# Fitting a nanobody to a response regulatory domain

How does a binder hold a surface that is part greasy helix and part exposed loop? Nonpolar side chains need covering, while backbone groups that lose their water need new hydrogen bond partners. That is the problem posed by our target, a response regulatory domain-containing protein from Xanthomonadaceae.

The target sequence: MKPIRILLIEDNSTDAELIGFELEDAGIHCELVRVELRQELETALERHDWTLAICDSRLPGLGGEDAFALIRQTLPQLPVLFCTGGETDPESPLATTISQAHGHISKDCLSELVPAILKLRLF

The starting nanobody, our first working design: QVQLVESGGGSVQAGGSLRLSCAASGRTSSLHVMAWFRQAPGKERENVAVIILRYGVTYYAESVKGRFTISRDNAKNTVYLQMNSLKPEDTAVYYCAAARLIIYNMPEPENYDYWGQGTQVTVSS

Every structure and binding outcome here is a computational prediction, and none comes from an assay. Residues are numbered sequentially along each chain, without an antibody scheme.

At the start, the binder's CDR2 covers the target helix around L118 and reaches D25 and A26. Its CDR3 runs along the target's N-terminus and G27 to H29 loop, and touches F123.

## The helix face and the N-terminal edge

We begin in CDR2. Y to W at position 55 yields a binder predicted to grip just as firmly as the working design. Either ring covers target A26, V114, P115 and L118, so the larger one finds no new partner, while binder R54 loses its hydrogen bond to the backbone of target D25. We keep tyrosine.

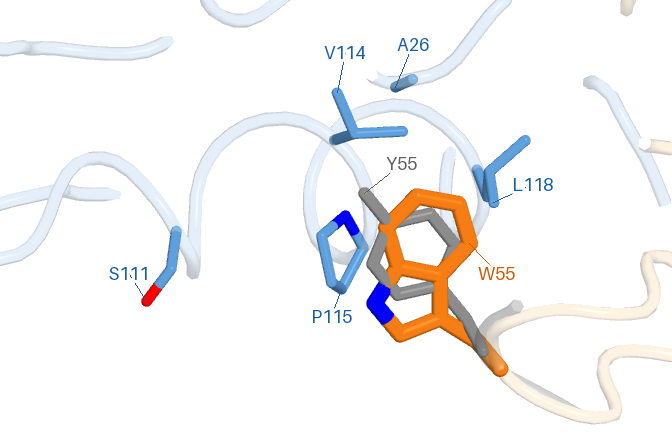
Y to W at position 55, with the old side chain gray, the new one orange, and target residues including A26, P115 and L118 blue. The close-ups each come from a single predicted structure, whose polar contacts are dashed; the text goes by what most predictions agree on, which may be fewer bonds.

Next, Y to W at position 104 with N to L at position 111: probable severe impairment. Binder Y104 makes a backbone hydrogen bond with target K2 and lies against K2, I4 and T51, while binder N111 grazes target M1. The mutant cannot be placed reliably, and we cannot assign blame.

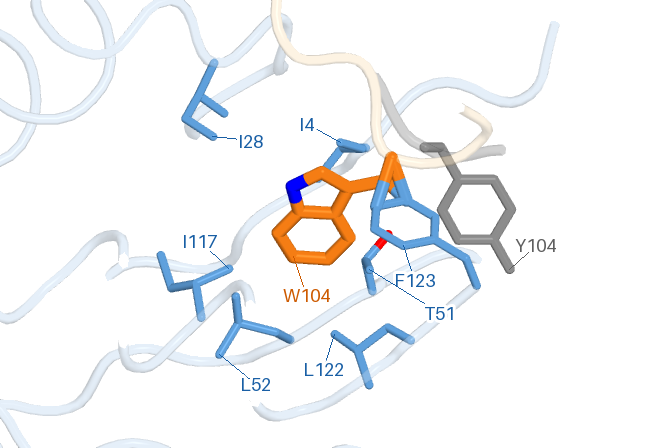
Y to W at position 104, with target I4, T51 and L122.

Introduced together, I to L at position 102 and Y to L at position 104 are a large predicted setback. Binder L102 keeps the backbone bonds to target G27 and H29, but its packing shifts from G27 toward L118 and F123. Binder L104 leaves target K2 and T51 for L122 and F123. Losing the K2 bond may be the cost, though neither mutation is isolated.

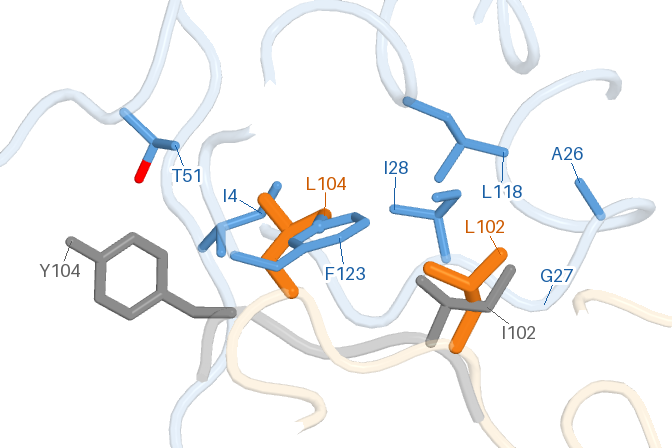
I to L at position 102 and Y to L at position 104, with target I4, I28 and F123.

Y to A at position 104 yields a binder expected to grip more firmly. Alanine gives up target T51 but retains I4, K2 and the backbone bond. The backbone seems to do the useful work here, with no need for a ring. This becomes the working design.

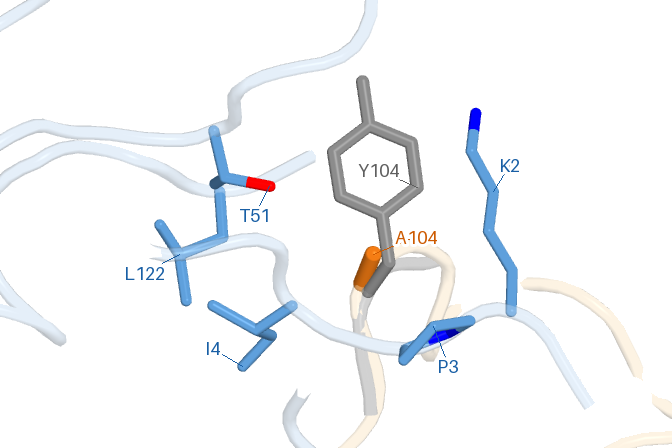
Y to A at position 104, with target K2, I4 and T51.

## The target's loop, termini and L118

Now I to Q at position 102 with P to W at position 107: probably a major impairment. Binder I102 normally rests on target G27 and I28, and binder P107 on target F123. No dependable pose emerges. Burying a polar amide could be responsible, as could replacing a rigid proline with a bulky ring.

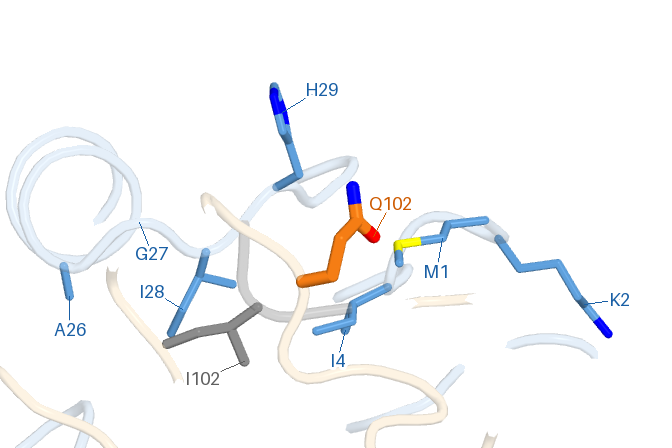
I to Q at position 102, with target G27, I28 and H29.

N to W at position 111 is, in the model, a large setback for binding. Tryptophan settles against target M1, which asparagine only brushes. However, binder A104 loses its bond to target K2, and binder Y59 leaves target F123. The bulk apparently disturbs more valuable contacts.

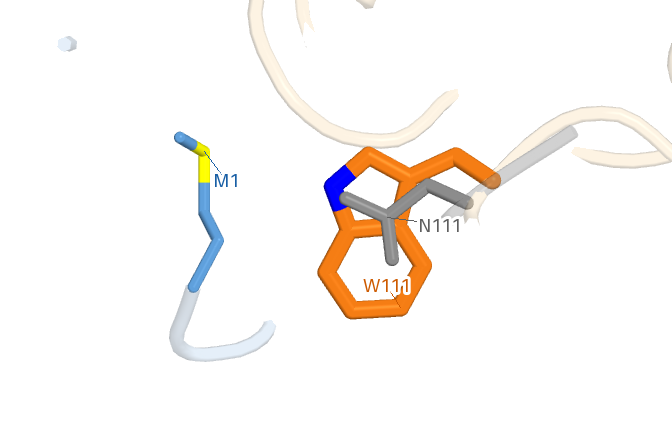
N to W at position 111, with target M1.

I to L at position 52 gives a far weaker predicted grip. Both isomers touch target L118, but binder Y59 loses its hydrogen bond to that residue's backbone. Moving the branch point by one carbon may be enough to change how CDR2 sits.

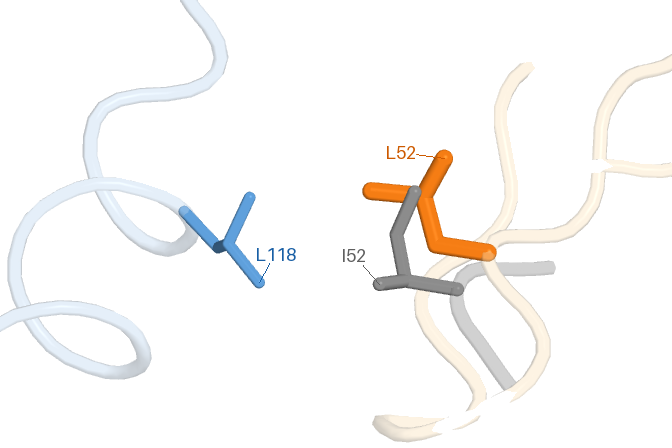
I to L at position 52, with target L118.

Back in CDR3, L to S at position 101: probable impairment. Leucine lies against target M1 and H29, whereas serine hardly reaches G27 and H29. A short polar group presumably leaves that surface uncovered.

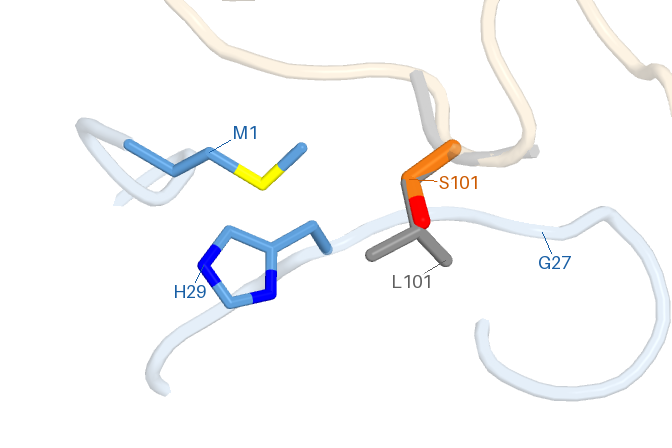
L to S at position 101, with target M1, G27 and H29.

Together, Y to P at position 59 and N to D at position 111 are a severe computed setback. Proline removes the side chain that bonds to target L118 and leans on F123, and aspartate adds charge near target M1. Without a trustworthy pose, the cause stays open. The working design still carries only the alanine mutation.

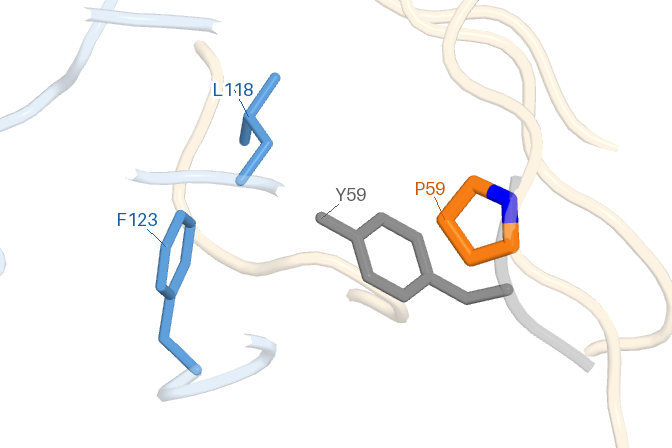
Y to P at position 59, with target L118 and F123.

## The helices beneath CDR2 and CDR1

Y to W at position 55 with V to I at position 57 yields a binder predicted to hold more firmly. Binder W55 covers the same residues as tyrosine. Valine touches only target L118, while isoleucine also reaches P115 and K119, and binder I102 gains contact with target L118. Tryptophan alone is neutral in the earlier background, which points toward isoleucine, but the two may cooperate. Both join the working design.

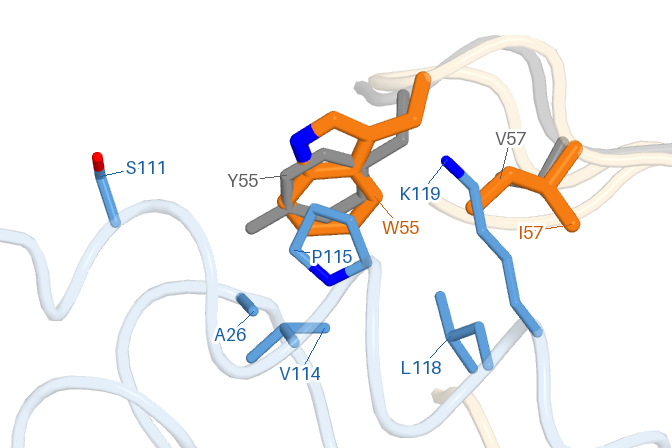
Y to W at position 55 and V to I at position 57, with target P115, L118 and K119.

In CDR1, H to Y at position 32: probable wash. Histidine touches target G27, and tyrosine adds A26, seemingly too little to matter. Histidine stays.

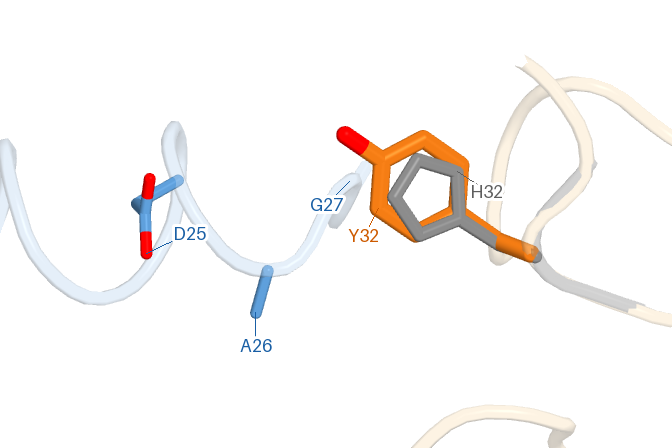
H to Y at position 32, with target D25, A26 and G27.

## Where the target's two ends meet

Introduced into this binder, A to P at position 104 is a large predicted setback. Proline keeps target I4 and gains L122, but the backbone bond to K2 disappears, and binder M106 leaves target F123. Proline has no amide hydrogen and restricts the backbone, and either property could break that bond.

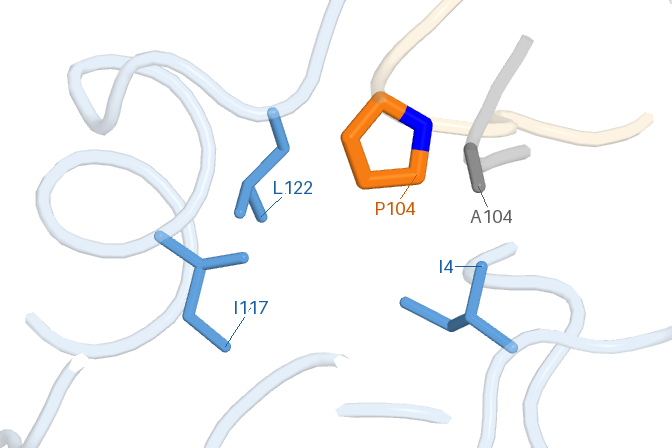
A to P at position 104, with the old binder laid onto the new pose beside target I4, I117 and L122.

Y to M at position 59 yields a binder expected to grip less firmly. Methionine still contacts target F123 but has no hydroxyl to offer the L118 backbone. Nonpolar contact alone appears insufficient, so tyrosine stays.

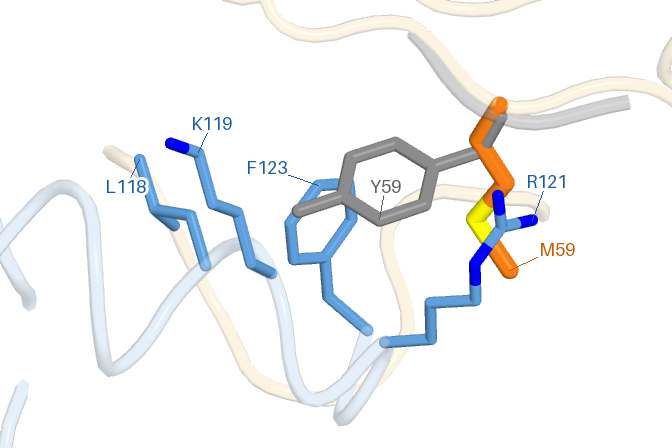
Y to M at position 59, with target L118 and F123.

N to E at position 111: probable impairment. Either residue only skims target M1, so the local contact explains little. Elsewhere, contacts reshuffle, with binder Y59 trading target F123 for R121 and binder I102 trading target L118 for G27. We keep asparagine.

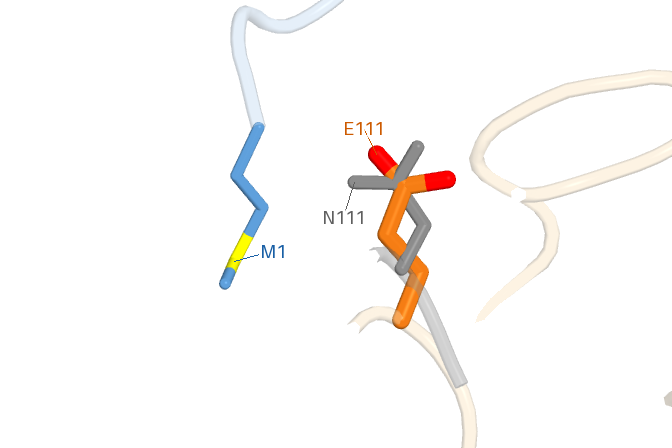
N to E at position 111, with target M1.

I to G at position 103 is a predicted improvement for binding. Isoleucine rests on target H29, while glycine only brushes M1, K2, I4, H29 and F123. Binder L101 now reaches target G27 and binder N111 meets target M1, although binder A104 loses target I4. Perhaps removing the side chain lets CDR3 settle more comfortably. Glycine enters the working design.

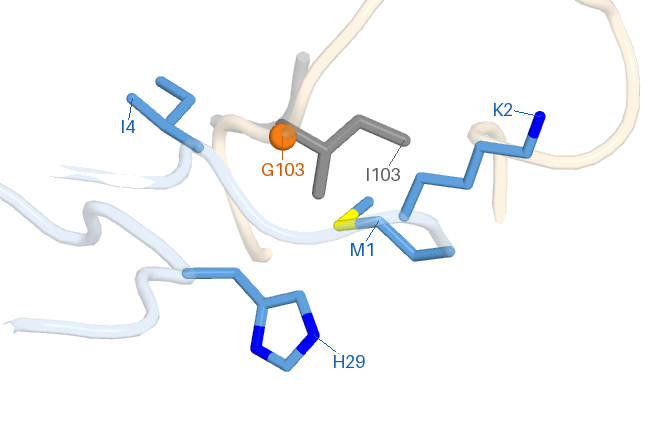
I to G at position 103, with target M1, K2, I4 and H29.

I to S at position 102 with N to M at position 105 gives a much weaker computed grip. Binder I102 normally lies against target I28 and L118, while binder N105 scarcely meets target F123. Losing the nonpolar anchor is a plausible cause, but with paired mutations and no reliable pose, that remains an inference.

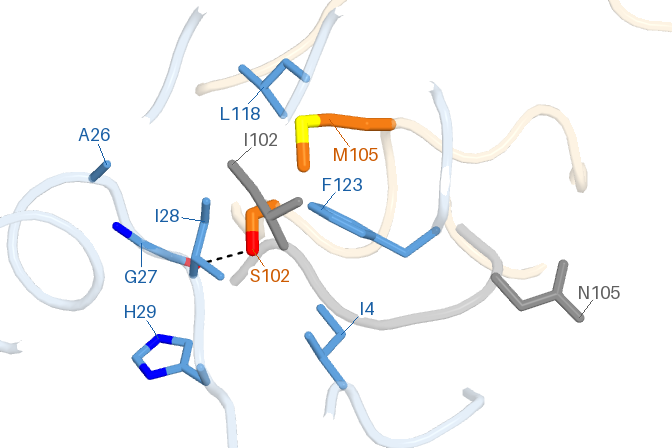
I to S at position 102 and N to M at position 105, with target I28, L118 and F123.

## The whole interface

The best design carries W55, I57, G103 and A104: QVQLVESGGGSVQAGGSLRLSCAASGRTSSLHVMAWFRQAPGKERENVAVIILRWGITYYAESVKGRFTISRDNAKNTVYLQMNSLKPEDTAVYYCAAARLIGANMPEPENYDYWGQGTQVTVSS

It is predicted to bind far better than the starting nanobody, and its interface is modelled with confidence.

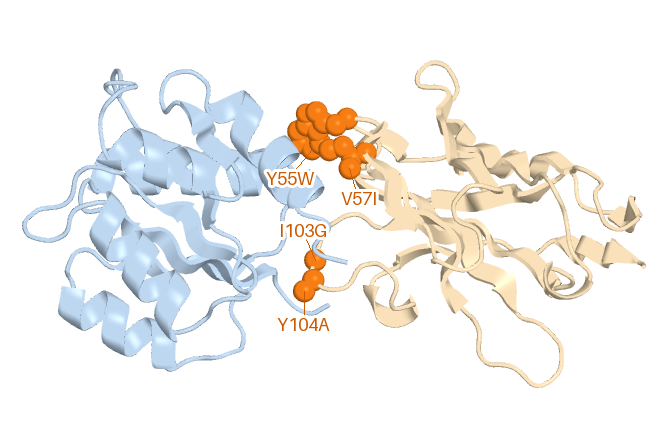
The whole final complex, with the target pale blue, the binder pale orange and the side chains that differ from the start as orange spheres.

So what does this target want? Over its helices, the predictions favor closely fitted nonpolar side chains in CDR2: isoleucine at 52, and tryptophan at 55 paired with isoleucine at 57. Binder Y59 supplies a hydrogen bond to target L118, and binder R54, never varied, forms a salt bridge with target D25.

In CDR3, they favor backbone pairing, from binder 102 to target G27 and H29 and from binder 104 to target K2. That goes with nonpolar side chains at binder 101 and 102, followed by small residues, glycine at 103 and alanine at 104. Binder M106 and P107 cover target F123.

On the binder, the predictions argue against leucine at 52, methionine at 59, serine at 101, proline at 104, and bulk or negative charge at 111. Above all, they disfavor gaining side-chain contact at the expense of the backbone bond to target K2.